Client: Which surface does this nanobody cover on its target, the putative catalytic core domain of a Clostridium MazG NTP pyrophosphohydrolase?

The target sequence is: MELYKVYVSYKELNKEYVEYIEGILDKKIQDNSDIKITEKLNKFKNAFEELKVKSDEIDIDEKDKENLKDLQYLIVDAIFISYDLINFYTNNHIERFKMRITNYINKIRRVEHNLI

The starting nanobody is: QVQLVESGGGLVQAGDSLRLSCAASGRISIFSKMGWFRQALGKEREFVAVIEAIGGNTYYTDSVKGRFTISRDNAKNTVYLQMNSLKPEDTAVYYCARFVDIRGSDYSRPEEYHYWGQGTQVTVSS

A model of the two together, with the target as the first chain:
Amino acid sequence: MELYKVYVSYKELNKEYVEYIEGILDKKIQDNSDIKITEKLNKFKNAFEELKVKSDEIDIDEKDKENLKDLQYLIVDAIFISYDLINFYTNNHIERFKMRITNYINKIRRVEHNLI
Amino acid sequence: QVQLVESGGGLVQAGDSLRLSCAASGRISIFSKMGWFRQALGKEREFVAVIEAIGGNTYYTDSVKGRFTISRDNAKNTVYLQMNSLKPEDTAVYYCARFVDIRGSDYSRPEEYHYWGQGTQVTVSS
């Protein structure tokens, strides 16, 4: 089922993503000097963008339309944070960078509790 | 809020079967995993079985494989645990639990589950 495959891909990617950006907070970085952070964030952003394209190509049954919308909301949100993190980091807005990470993690926890 | 209500517990003899039900209120998204845990007296709560909302995949702890079957009825928002060939070692309070799986969390850890039922006692006499 195409919807299930996109969901599994999203779930695996988001697990790696959350682990990675939480790890950045634990390192307590002070500046934008780590090019590996920018490279990794771009890889995640591109992967989420590819997944969004795949989700748009699904020939969806009526019964699954709301499920697809929920999944696409989560994918798009991951794209938005990835873009924000790259922008804040490359412009040396380190406190905004850290705050954006915290806000995403808190949002993921809210989704886990309250459901979209 | 999601509410979970278990039913079907009781006292049975070894070798008997019992079916537990867990009725959920509220919307169940495709991201949900619904599962059963059990806690014997003096022991920690342990994973028994889980079912995914999408795809219907199921997972079991080793000690119940082949004897227990988890299933769901999406129209009724209900998850079932069919327990066959019950043993005294299956005696426990059985809890229904649910979490939303959007980052590949470990379904066997109770800490990942955000909604729990009140529990139903299953007692298997020898």

Consultant: It covers a mostly helical surface made of the target's N-terminal stretch, a middle segment around D70 and the C-terminal end. Numbering runs sequentially along each chain, without an antibody scheme. The structures and binding outcomes here are all computed predictions, and none is measured.

Client: What does M34D do? The binder's M34, in CDR1, has no steady target contact.

Consultant: It is strongly disfavored by the calculation, which finds no reliable binding pose. This position often points into a nanobody's core, where a charge could be costly, but the contacts offer no explanation.

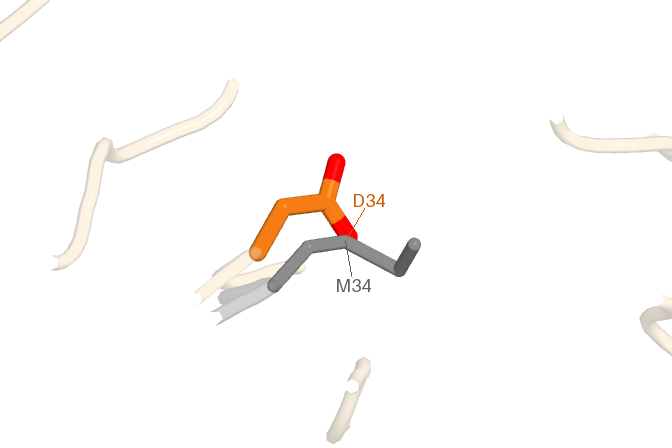
M34D, with no target residue near enough to draw; close-ups show old side chains in gray, new ones in orange and target residues in blue. Each close-up shows one of several predicted models, with close polar atoms joined by dashes; the text goes by what most predictions agree on, which may be fewer bonds.

Client: And V100I+H114R, in CDR3? V100 rests on the target's E112 and L115, while H114 touches the target's E112 and H113 and hydrogen-bonds to the E112 backbone.

Consultant: The pair is predicted to weaken binding greatly, leaving no dependable pose. Larger side chains may crowd the target's C-terminal end, though neither mutation can be singled out.

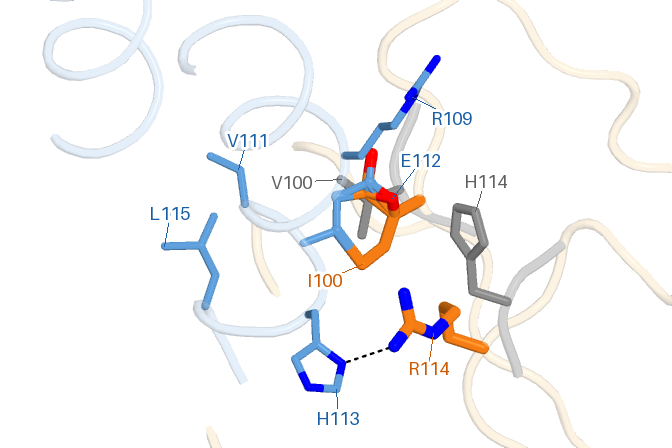
V100I+H114R beside the target's V111, E112, H113 and L115.

Client: What about R103D? This CDR3 arginine lies against the target's K15 and I108 and forms a salt bridge with E112, but sits near the like-charged R109.

Consultant: It comes out far behind in the prediction, with no trustworthy pose. Aspartate might suit the target's R109, but it probably repels E112 and lacks arginine's reach.

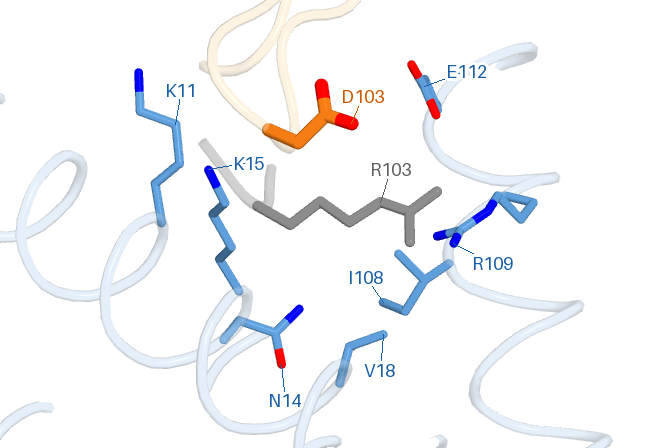
R103D with the target's K15, I108, R109 and E112.

Client: Suppose it is R103E+Y115H, replacing that arginine and the CDR3 tyrosine that hydrogen-bonds to the backbone of the target's H113?

Consultant: The calculation strongly disfavors this design and cannot place it with confidence. That fits an acid being unwelcome at binder position 103 even with a longer side chain, although Y115H may contribute.

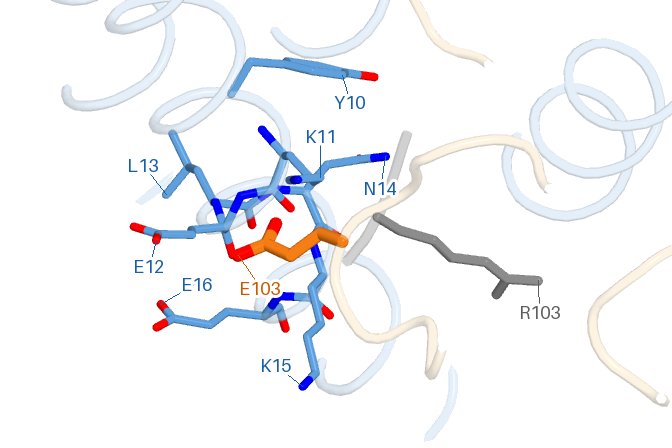
R103E, laid onto the earlier design's pose, near the target's K11, N14 and K15.

Client: How does Y115V fare alone, changing the tyrosine bonded to the target's H113 backbone?

Consultant: It is predicted to strengthen binding and becomes the best design so far. The valine makes no steady contact, while the binder's V100 gains the target's V111 and the binder's E52 loses a salt bridge to the target's K11. A smaller residue may let CDR3 settle differently, and the tyrosine's hydrogen bond appears dispensable.

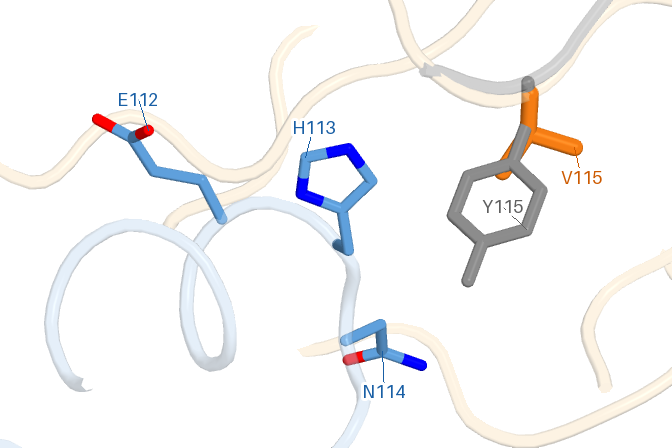
Y115V beside the target's E112, H113 and N114.

Client: With Y115V kept, what of V100D? V100 now sits against the target's V111 and E112.

Consultant: Binding is predicted to weaken sharply, and no convincing pose emerges. The likely cause is a negative charge placed against a nonpolar valine and an acidic glutamate.

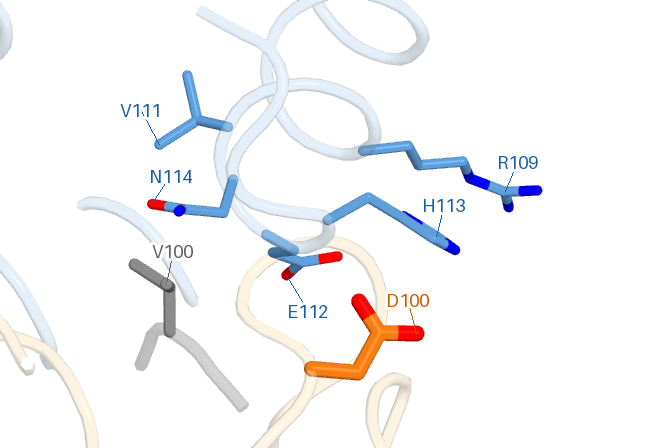
V100D, laid onto the earlier design's pose, near the target's V111 and E112.

Client: And K33E+R103D? K33, in CDR1, is near the target's like-charged K11, and R103 still pairs with the target's E112.

Consultant: This comes out far behind in the prediction, without a reliable pose. Any relief of repulsion at the target's K11 does not rescue R103D, and the effect of K33E alone remains unknown.

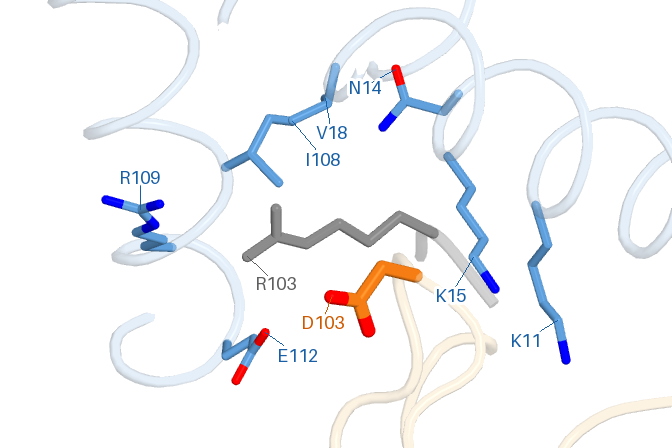
R103D amid the target's K15, I108, R109 and E112.

Client: What happens with S32I+P110A, in CDR1 and CDR3? Neither original residue touches the target steadily.

Consultant: The pair is favored by the calculation and is carried forward. The new residues make no steady contact either. Elsewhere, the binder's R27 gains a salt bridge to the target's E66 and I30 reaches the target's Y7, while the binder's I54 leaves the target's L3 and Y7. The loops may be shifting, but neither mutation can take the credit alone.

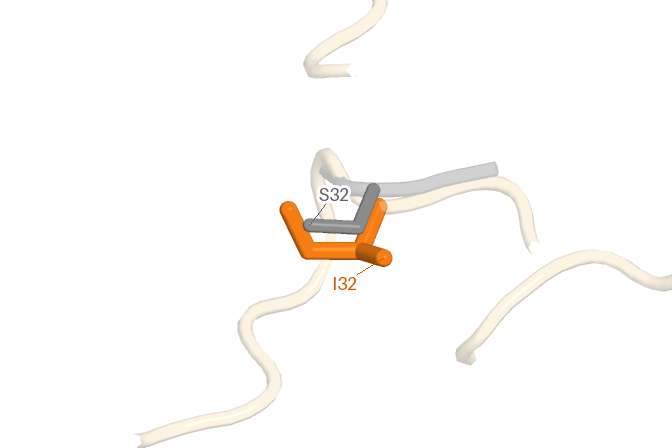
S32I, with no target residue close enough to be drawn.

Client: How about D101L+S105T, in CDR3? D101 has a salt bridge to the target's K11 and a backbone hydrogen bond to its Y7, while S105 only grazes the target's E112.

Consultant: The calculation disfavors it heavily and yields no credible pose. Leucine cannot pair with a lysine's charge, which is a plausible cause, though S105T is not tested separately.

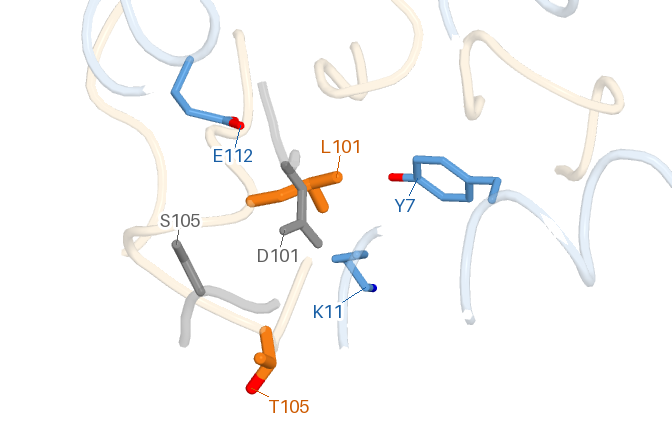
D101L+S105T with the target's Y7, K11 and E112.

Client: What about M34D+N57R? M34 still lacks a steady contact, and N57, in CDR2, hydrogen-bonds to the target's Y4.

Consultant: It comes out ahead in the prediction and is now the best design so far. R57 keeps the hydrogen bond and also lies against Y4, as arginine's long, flat-ended side chain readily can. D34 makes no steady contact. The binder's V2, I30 and F31 gain the target's I116, Y4 and L115, respectively, while R27 loses contacts with the target's E66 and N67, and R98 a hydrogen bond to the target's N114.

N57R is the tempting explanation, but it is not isolated and the background has changed. Evidently aspartate at binder position 34 is tolerated in some settings.

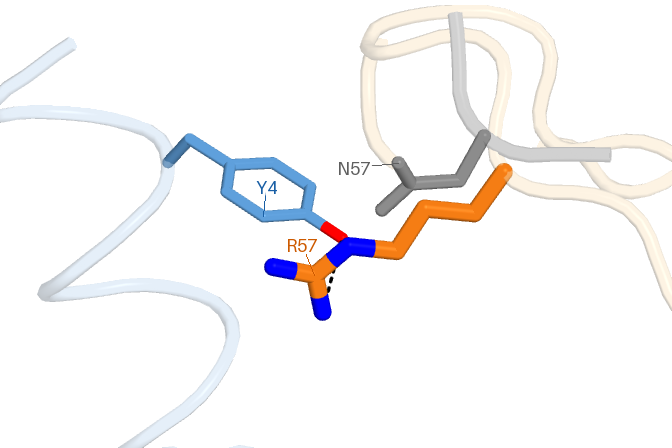
N57R beside the target's Y4.

Client: From there, what does F31Y+R98F do? F31, in CDR1, nestles among the target's Y7, D70, L71, L74 and L115, and R98, in CDR3, touches the target's I116.

Consultant: It is predicted to weaken binding severely, with no dependable pose. Tyrosine's hydroxyl may fit poorly in that leucine-rich pocket, but R98F could equally be responsible.

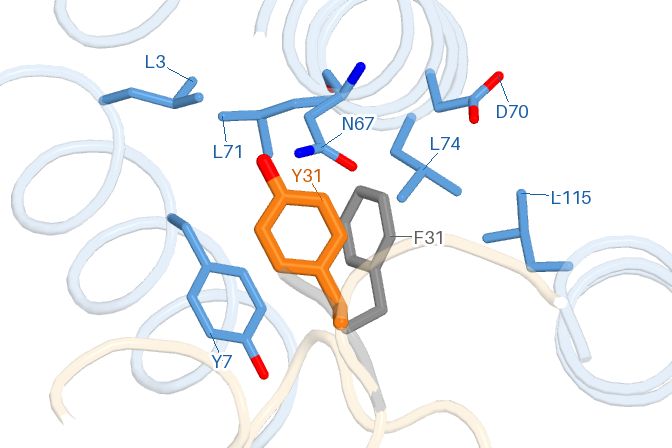
F31Y, laid onto the earlier design's pose, among the target's Y7, D70, L71, L74 and L115.

Client: And S29G+I32V, in CDR1? S29 brushes the target's N67, and I32 by now rests on the target's I116.

Consultant: This design falls far behind in the prediction. G29 still brushes N67, but V32 has no steady contact. The binder's V2 and I30 lose the target's I116 and Y4, respectively, although I54 gains the target's M1 and Y4. The shorter valine, a more flexible glycine or both may loosen CDR1.

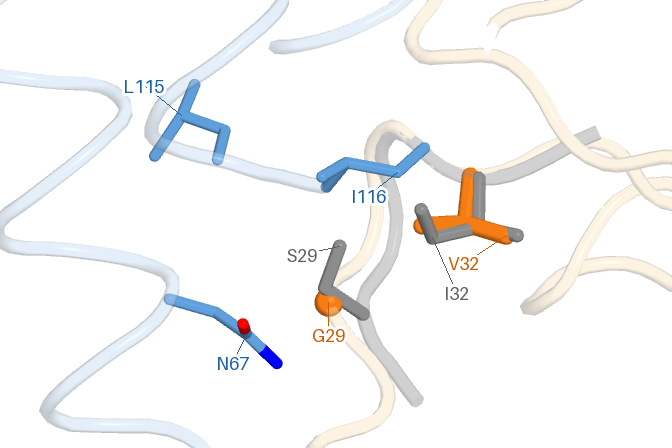
S29G+I32V with the target's N67, L115 and I116.

Client: What of E52Y+F99V? E52, in CDR2, touches and hydrogen-bonds to the target's Y4, while F99, in CDR3, hardly reaches the target's I116.

Consultant: The pair is strongly disfavored by the calculation, and its pose is uncertain. A bulky ring might disrupt the bond to Y4, or losing F99 might undermine CDR3's shape.

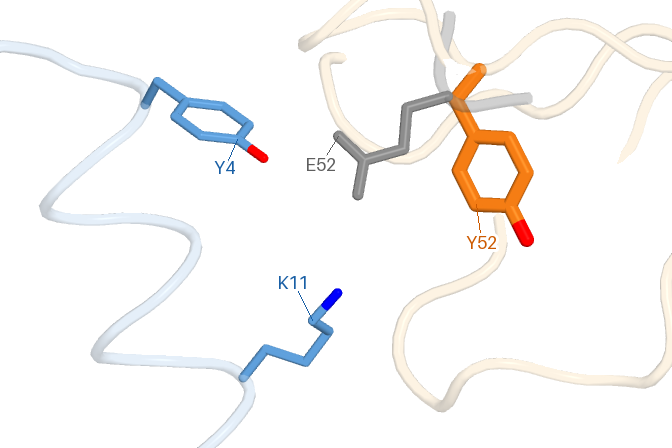
E52Y near the target's Y4 and K11.

Client: How does I102F+H114Y do, in CDR3? I102 fits against the target's L74, I108, V111 and E112, with a backbone hydrogen bond to its N14. H114 touches and hydrogen-bonds to the target's E112.

Consultant: Predicted binding is much weaker, with no reliable placement. The space around the binder's I102 may be too tight for a ring, though H114Y also adds bulk and could share the blame.

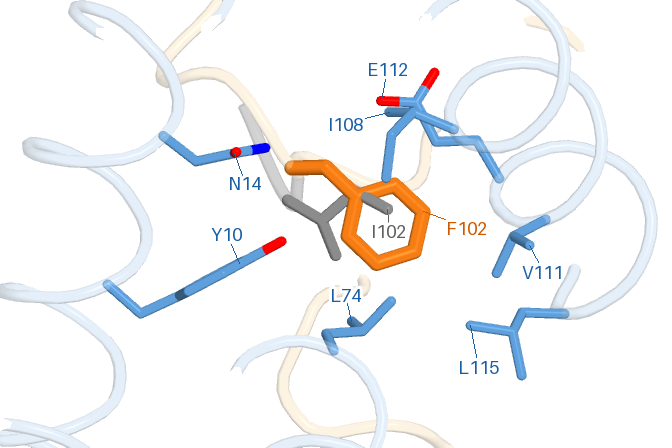
I102F among the target's N14, L74, I108, V111 and E112.

Client: And R27E+V100L? R27, in CDR1, forms a salt bridge with the target's D70, and V100 now contacts the target's E112, L115 and I116.

Consultant: It lands far behind in the prediction, lacking a convincing pose. Glutamate would face the target's acidic D70, so repulsion is a reasonable suspect, but the leucine may hurt too.

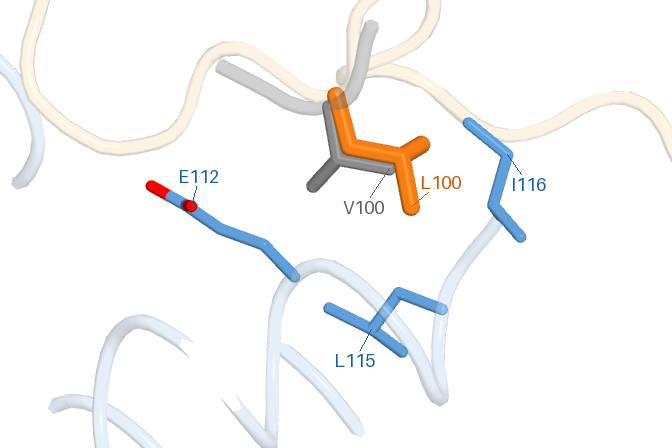
V100L, laid onto the earlier design's pose, by the target's E112, L115 and I116.

Client: What about V100L+V115M? Both binder valines touch the target's I116, and V100 also meets its E112 and L115.

Consultant: It is disfavored by the calculation, though less severely. L100 touches the target's E112 and N114 and makes a backbone-to-backbone hydrogen bond with E112, while M115 only skims the target's H113 and N114. Both lose the target's I116, as do the binder's I32 and R98, and the binder's H114 no longer lies against E112. New contacts from the binder's R27, E52 and R103 to the target's E66, K11 and N14, respectively, do not compensate. The longer side chains may displace the target's tail.

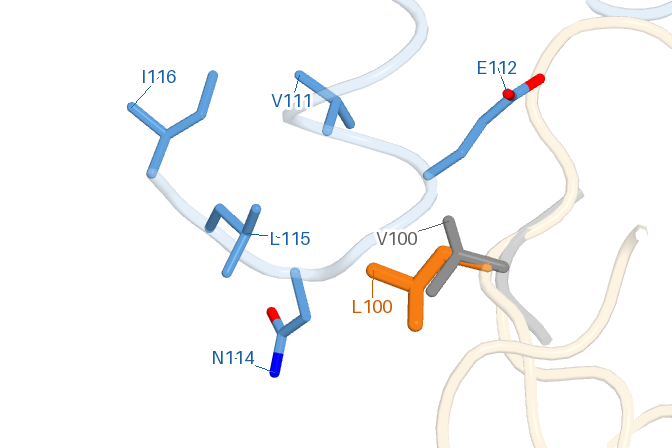
V100L with the target's E112, N114, L115 and I116.

Client: And I30S, in CDR1? I30 lies against the target's L3, Y4, Y7 and N67, with a backbone hydrogen bond to N67.

Consultant: It is predicted to weaken binding greatly. Serine touches and hydrogen-bonds to N67 but loses the other three residues. The binder's I54 gains the target's Y4, while I32 loses the target's I116. A small polar group probably cannot replace isoleucine's cover of this hydrophobic patch.

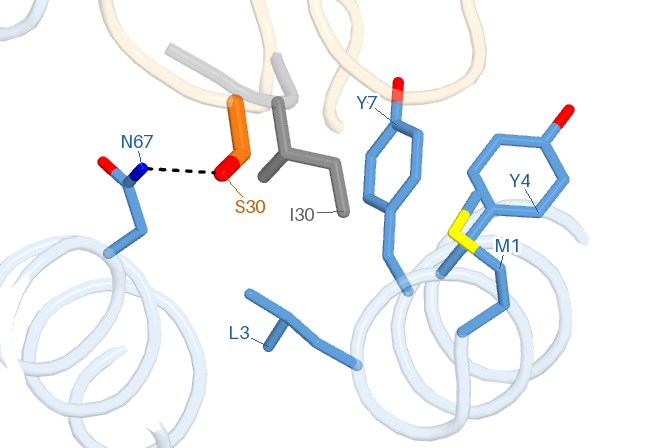
I30S with the target's L3, Y4, Y7 and N67.

Client: Which design is best overall?

Consultant: The one carrying S32I+M34D+N57R+P110A+Y115V. It comes out far ahead of the start in the prediction, with a confidently modelled interface.

Its sequence is: QVQLVESGGGLVQAGDSLRLSCAASGRISIFIKDGWFRQALGKEREFVAVIEAIGGRTYYTDSVKGRFTISRDNAKNTVYLQMNSLKPEDTAVYYCARFVDIRGSDYSRAEEYHVWGQGTQVTVSS

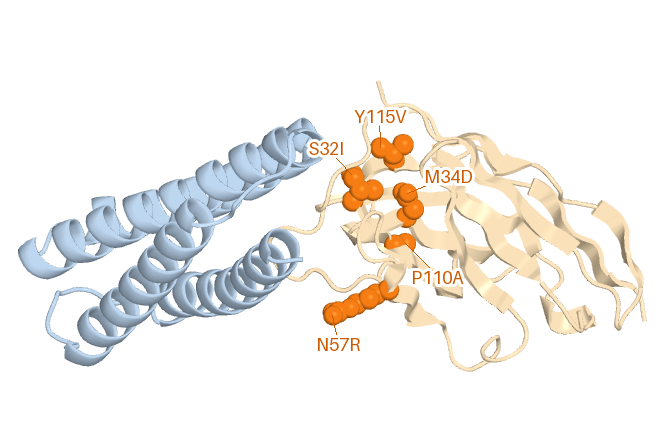
The final complex, with the target in pale blue, the binder in pale orange and side chains that differ from the start as orange spheres.

Client: So what does this target want from a binder?

Consultant: The predictions favor well-fitted hydrophobic side chains: binder I30 on the target's L3, Y4 and Y7, F31 among its Y7, L71, L74 and L115, and I102 against its L74, I108 and V111. The target's terminal I116 is cradled by binder V2, I32, R98, V100 and V115, and valine is the preferred residue among those tried at binder positions 100 and 115.

Around these, the predictions favor complementary charges: binder R27 for the target's D70, D101 for its K11 and R103 for its E112. The binder's E52 and R57 both hydrogen-bond to the target's Y4.

Single mutations give the clearest warnings: the predictions favor avoiding aspartate at binder positions 100 and 103, and serine at 30. Paired mutations argue more tentatively against enlarging binder residues 31, 52, 100, 102 and 114, or removing the salt bridges from 27 and 101.